Client: An arginine in a loop stands out on my target, a ferritin/DPS domain-containing protein from Robinsoniella. The binder is an antibody Fv, with each chain numbered sequentially.

The target: MMQNNSGSTRPVANPDPYPPIKVSRKNPYYAEMLYPAIRAQESEMTAITTYLYQHWILSDRFSDLGKTLMAISKVEMFHLYTIGELITMLGGDPKLANNACECWNADAIDYCQEVHHILAANIASEEGAAAFYQQTAKEIKDPCVSAVLNRLALDEILHVQIFREFLESDKRSV

The starting design: VH: QVKLVQSGAEVKKPGASVKVSCKASGYTFTKNAMAWVRQAPGQGLEWIGEIYISYGLTNYAQKFQGRATMTADTSTSTVYMELSSLRSEDTAVYYCARIELKERGMDVWGQGTTVTVSS VL: DIQMTQSPSSLSASVGDRVTITCQASQDISNSLNWYQQKPGKAPKLLIYYADKLQSGVPSRFSGSGSGTDYTFTISSLQPEDIATYYCQQALTNTVTFGGGTKVEIK

Consultant: That is target R25, which forms a salt bridge with VH E50 and hydrogen-bonds to the backbone of VL A91 and T93. Nothing here is measured in a lab: the structures are computed, and each effect is called from how a prediction rates the interface. The best design so far serves as our reference.

Client: VL V96, in CDR-L3, only grazes target R25. Does V96P make a stronger binder, a weaker one, or no change?

Consultant: A stronger binder, by prediction. Proline packs against R25, and its ring may also steady the loop. It enters the reference.

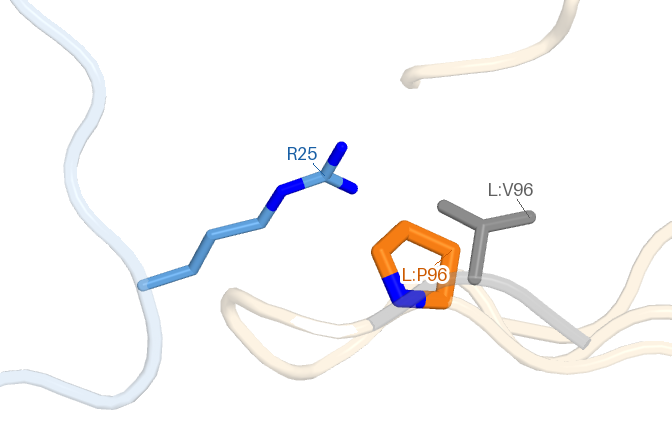
VL V96P beside target R25, with the old side chain gray, the new one orange and the target blue. Only one of the repeated predictions is pictured each time, with dashes for its possible hydrogen bonds; the text counts only contacts that most of the models share.

Client: VL L92, in the same loop, rests on target S24 and P143. Does L92R retain, exceed or fall short of the reference's binding?

Consultant: It falls far short in the prediction, so leucine stays. No reliable pose emerges, but a long, charged side chain probably suits the nonpolar proline ring poorly.

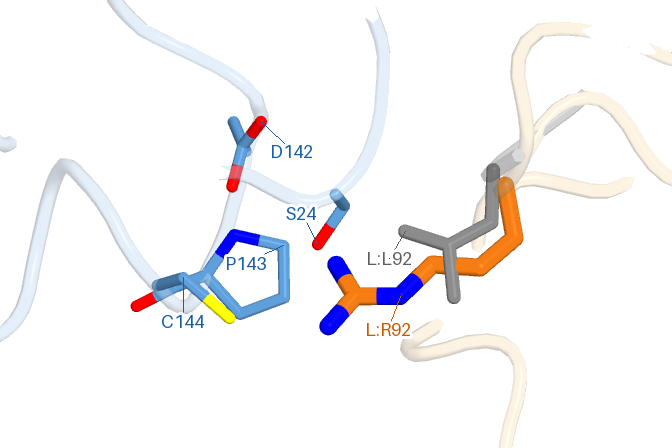
VL L92R with target S24 and P143.

Client: VH Y52, in CDR-H2, lies against target N27 and P28 and hydrogen-bonds to the K26 backbone. What is the net effect of Y52F?

Consultant: A net gain in predicted binding, and we keep it. The hydrogen bond goes while the packing remains, suggesting that the ring matters more than the hydroxyl, which is costly to strip of water.

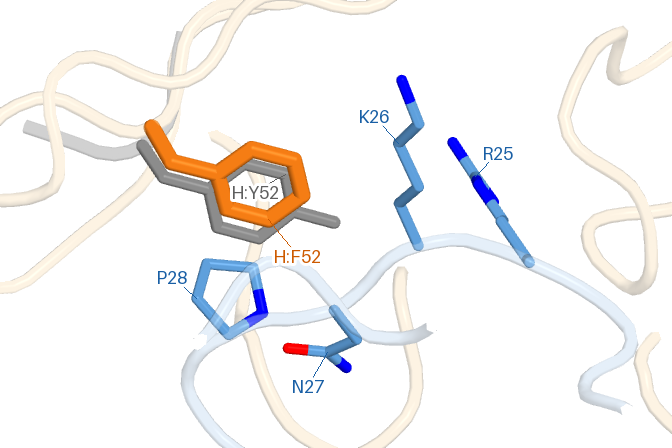
VH Y52F with target K26, N27 and P28.

Client: VL S30, in CDR-L1, touches target P143, as VL L92 does. True or false: S30H together with L92R costs binding.

Consultant: True, much of the predicted binding is lost, with no dependable pose. L92R does that alone, so we learn only that histidine doesn't rescue it. Both are dropped.

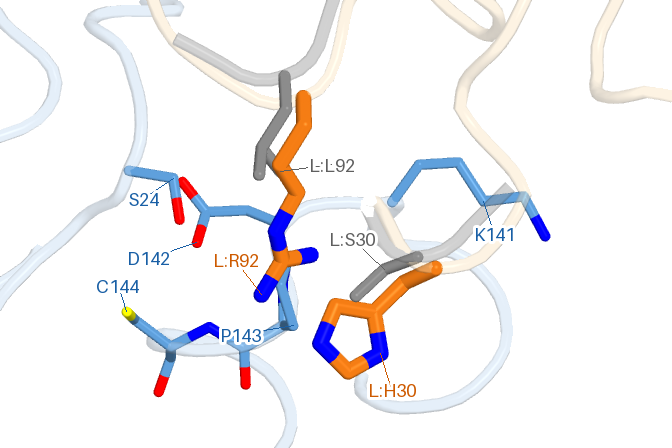
VL S30H and L92R with target S24 and P143.

Client: The next round combines VH K31S, VH L101P and VL A91V. K31 has no steady contact. L101, in CDR-H3, packs on target Y29 and makes a backbone hydrogen bond to N27, while A91 makes one to R25. Is binding compromised?

Consultant: No, it is predicted to strengthen, and all three carry forward. P101 and V91 preserve the old contacts, and S31 brushes Y29. That tyrosine loses VH K102 but gains packing from VH F52 and Y55 and a backbone hydrogen bond from VH N32. A snugger fit around it may explain the gain, though no single substitution can take the credit.

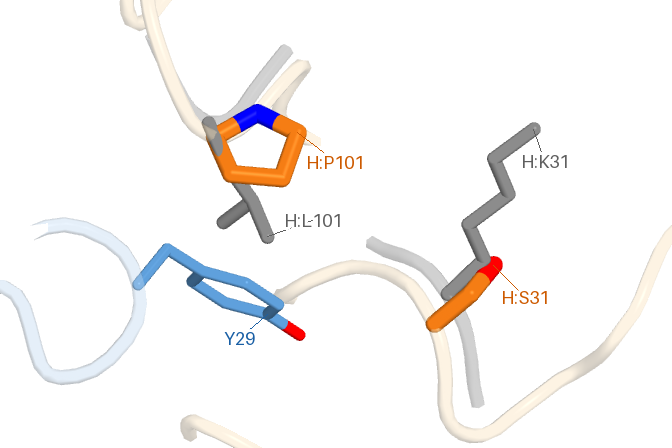
VH L101P and K31S with target Y29.

Client: VH E103, in CDR-H3, leans on target K141. Is E103Y stronger, weaker or unchanged?

Consultant: Much weaker, as modelled, so glutamate stays. The pose is too uncertain to read. Losing a negative charge beside lysine could hurt, as could the ring's bulk.

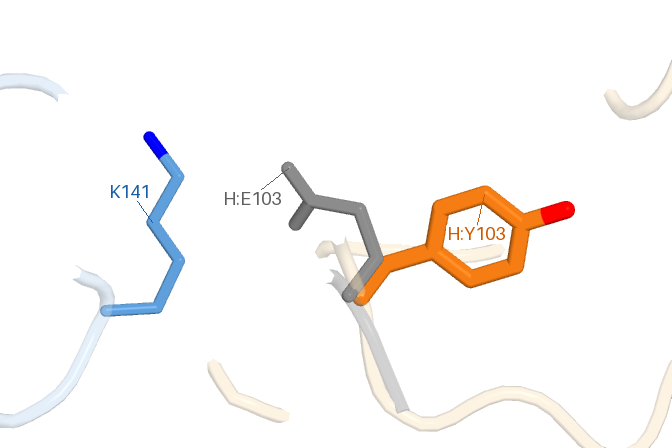
VH E103Y with target K141.

Client: VH L57, in CDR-H2, packs against target K26 and P28. Does L57F match, exceed or fall short of the reference?

Consultant: Its predicted binding falls far short, and we keep leucine. Phenylalanine holds both contacts and reaches target G91, but VH T58 loses its backbone hydrogen bond to K26, and VH R104 comes off K141. The larger ring may shift how this particular design sits.

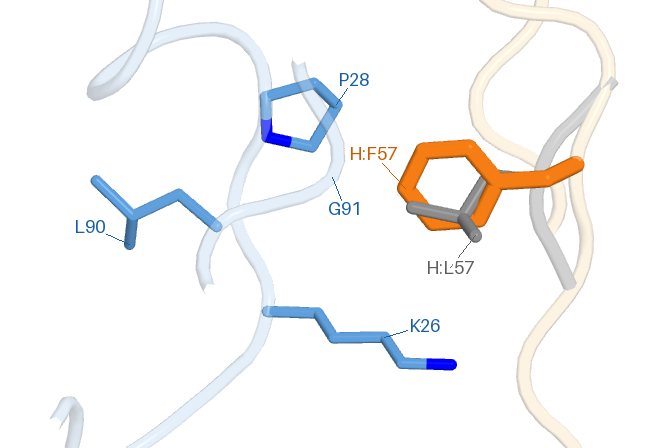
VH L57F with target K26, P28 and G91.

Client: VL N94, in CDR-L3, lies along target R25 and hydrogen-bonds to the K26 backbone. What is the net effect of N94H?

Consultant: A large net loss in computed binding, so it is set aside. There is no trustworthy pose, but histidine may be unable to place a hydrogen-bonding group where the compact amide does.

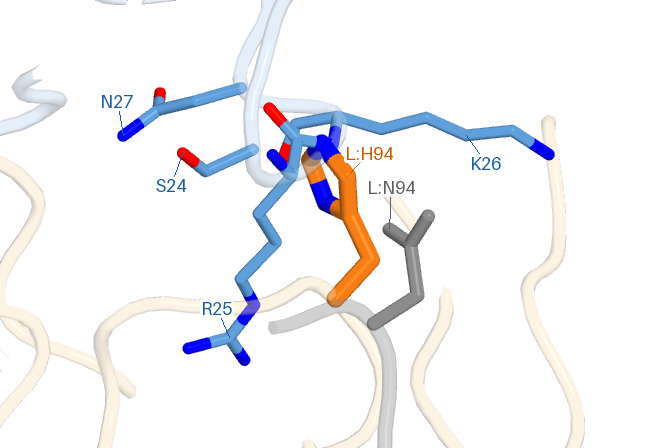
VL N94H with target R25 and K26.

Client: VH F52 now covers target N27, P28 and Y29. True or false: F52M costs binding.

Consultant: True, the predicted loss is large and the pose unresolved, so F52 remains. Tyrosine and phenylalanine both offer a flat ring, which flexible methionine presumably cannot imitate.

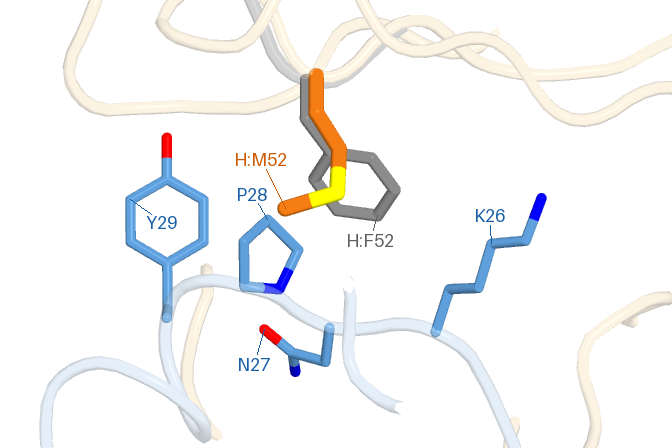
VH F52M with target N27, P28 and Y29.

Client: Back to VL L92, on target S24 and P143. Does L92I compromise binding?

Consultant: Yes, severely in the prediction, leaving no clear pose. We retain leucine. Isoleucine is equally large and nonpolar but branches nearer the backbone. Taken with arginine, it suggests that shape matters here.

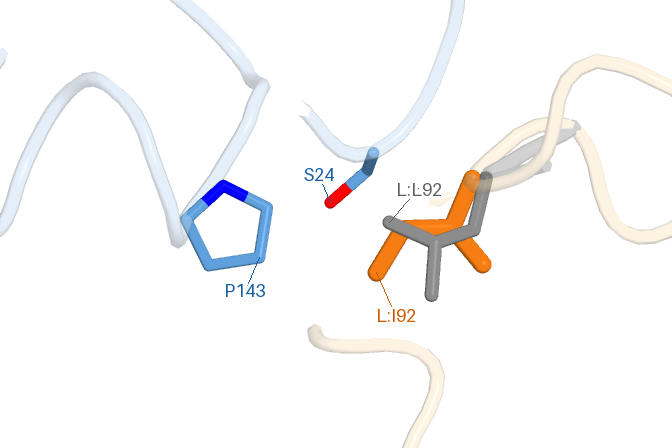
VL L92I with target S24 and P143.

Client: And VL N94L, replacing the asparagine that meets target R25 and the K26 backbone: stronger, weaker or no change?

Consultant: Far weaker by prediction, with no settled pose, so N94 stays. Leucine is similar in size but lacks a polar side chain. Both replacements point to a need for the amide's precise hydrogen bonding.

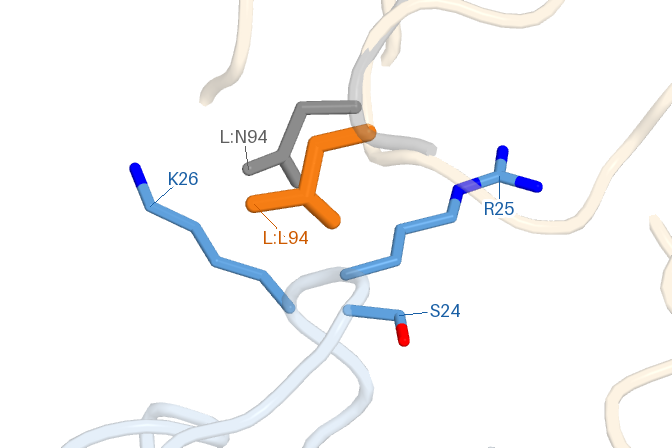
VL N94L with target R25 and K26.

Client: In CDR-H3, VH E100 has no steady contact, while VH K102 touches target E139 and makes a backbone hydrogen bond to Y30. Does E100D with K102L retain, exceed or fall short of the reference's binding?

Consultant: The computed binding falls far short, and neither is kept. Removing a positive charge near E139 might hurt, or the shorter acid might disturb the loop. Without a credible pose or separate variants, I can't tell which.

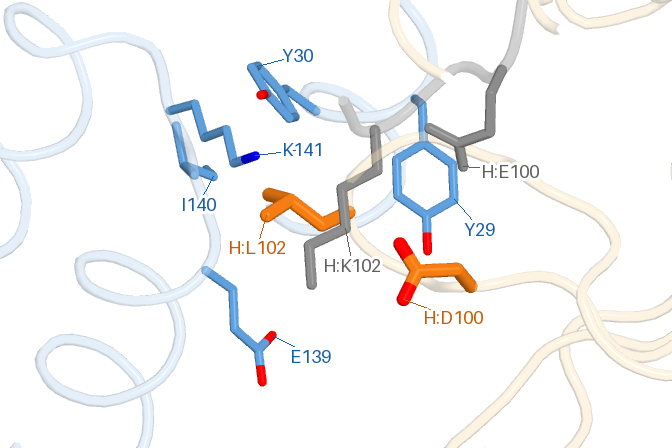
VH K102L and E100D with target Y30 and E139.

Client: VH N32, in CDR-H1, has its backbone hydrogen bond to target Y29, and VH G105, in CDR-H3, has no lasting contact. What is the net effect of N32Y with G105Y?

Consultant: A predicted net gain, and both join the reference. Y32 keeps the bond, and Y105 makes no steady contact. VH R104 no longer sits close to target R25, perhaps easing repulsion between like charges. Yet VL P96's packing on R25 and VH T58's bond to K26 also vanish, so the contacts don't fully explain the gain or say which tyrosine helps.

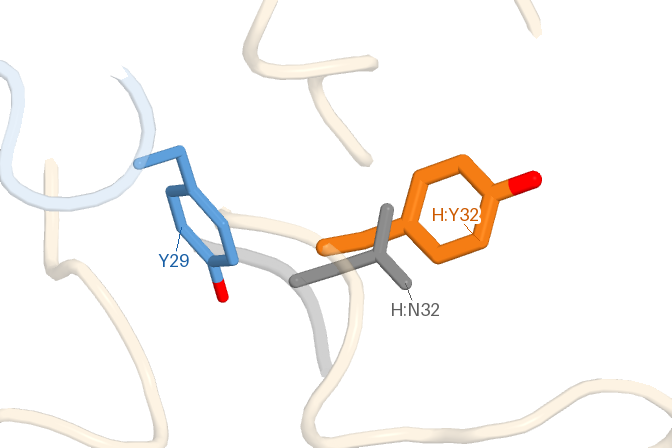
VH N32Y with target Y29.

Client: VH S54, in CDR-H2, only skims target Y29. True or false: S54K costs binding.

Consultant: False; it gains predicted binding and carries forward. Lysine lightly touches Y29 and target E32. Attraction between opposite charges is plausible, although no steady salt bridge appears.

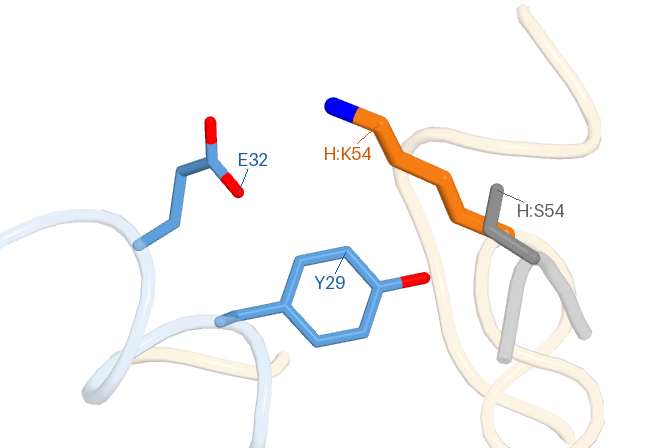
VH S54K with target Y29 and E32.

Client: VH L57 still sits on target K26 and P28. Does L57F compromise binding in this reference?

Consultant: No, predicted binding is about the same, so the reference stands. F57 again adds target G91. VH K54 forms a salt bridge with E32, VH Y55 packs on E32, and VH K102 on Y29. However, Y29 loses its bonds to VH T30 and Y32 and its packing with VH F52. These shifts may cancel out. Given the earlier large loss, the ring's effect seems to depend on the surrounding design.

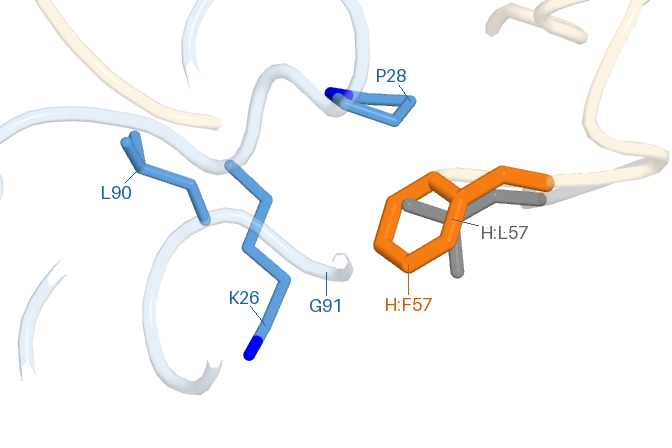
VH L57F with target K26, P28 and G91.

Client: Which design comes out best overall?

Consultant: The one with VL A91V and V96P plus VH K31S, N32Y, Y52F, S54K, L101P and G105Y. It is predicted to bind far better than the start, with a confidently modelled interface.

Its sequence: VH: QVKLVQSGAEVKKPGASVKVSCKASGYTFTSYAMAWVRQAPGQGLEWIGEIFIKYGLTNYAQKFQGRATMTADTSTSTVYMELSSLRSEDTAVYYCARIEPKERYMDVWGQGTTVTVSS VL: DIQMTQSPSSLSASVGDRVTITCQASQDISNSLNWYQQKPGKAPKLLIYYADKLQSGVPSRFSGSGSGTDYTFTISSLQPEDIATYYCQQVLTNTPTFGGGTKVEIK

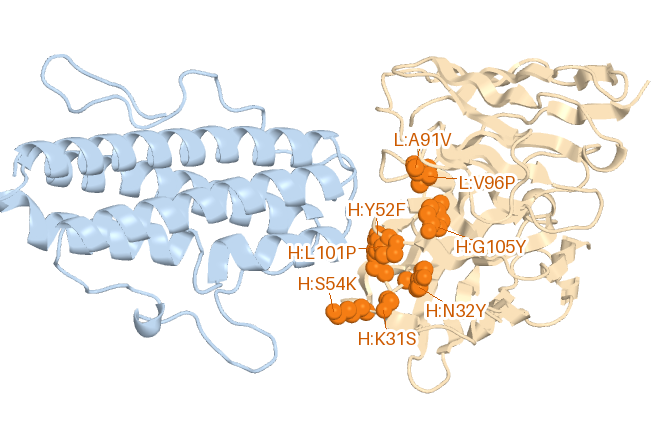
The whole final complex, with the target pale blue, the binder pale orange and side chains that differ from the start as orange spheres.

Client: So what does this target want from a binder?

Consultant: The predictions favor holding target R25 with an acid at VH 50 and the backbone of VL 91 and 93, while asparagine at VL 94 bonds to the K26 backbone. Target N27 to Y29 suits an aromatic ring at VH 52, preferably phenylalanine, flanked by VH Y55, L57 and P101. Backbone hydrogen bonds from CDR-H1 and CDR-H3 secure N27, Y29 and Y30. Near target E32, lysine is favored at VH 54. Target S24 and P143 prefer leucine at VL 92, and K141 is met by VH R104 and VL Y50.

They argue against arginine or isoleucine at VL 92, histidine or leucine at VL 94, methionine at VH 52, tyrosine in place of VH E103, and the VH E100D and K102L pair. Phenylalanine at VH 57 is at best neutral in the predictions, despite reaching more of the target.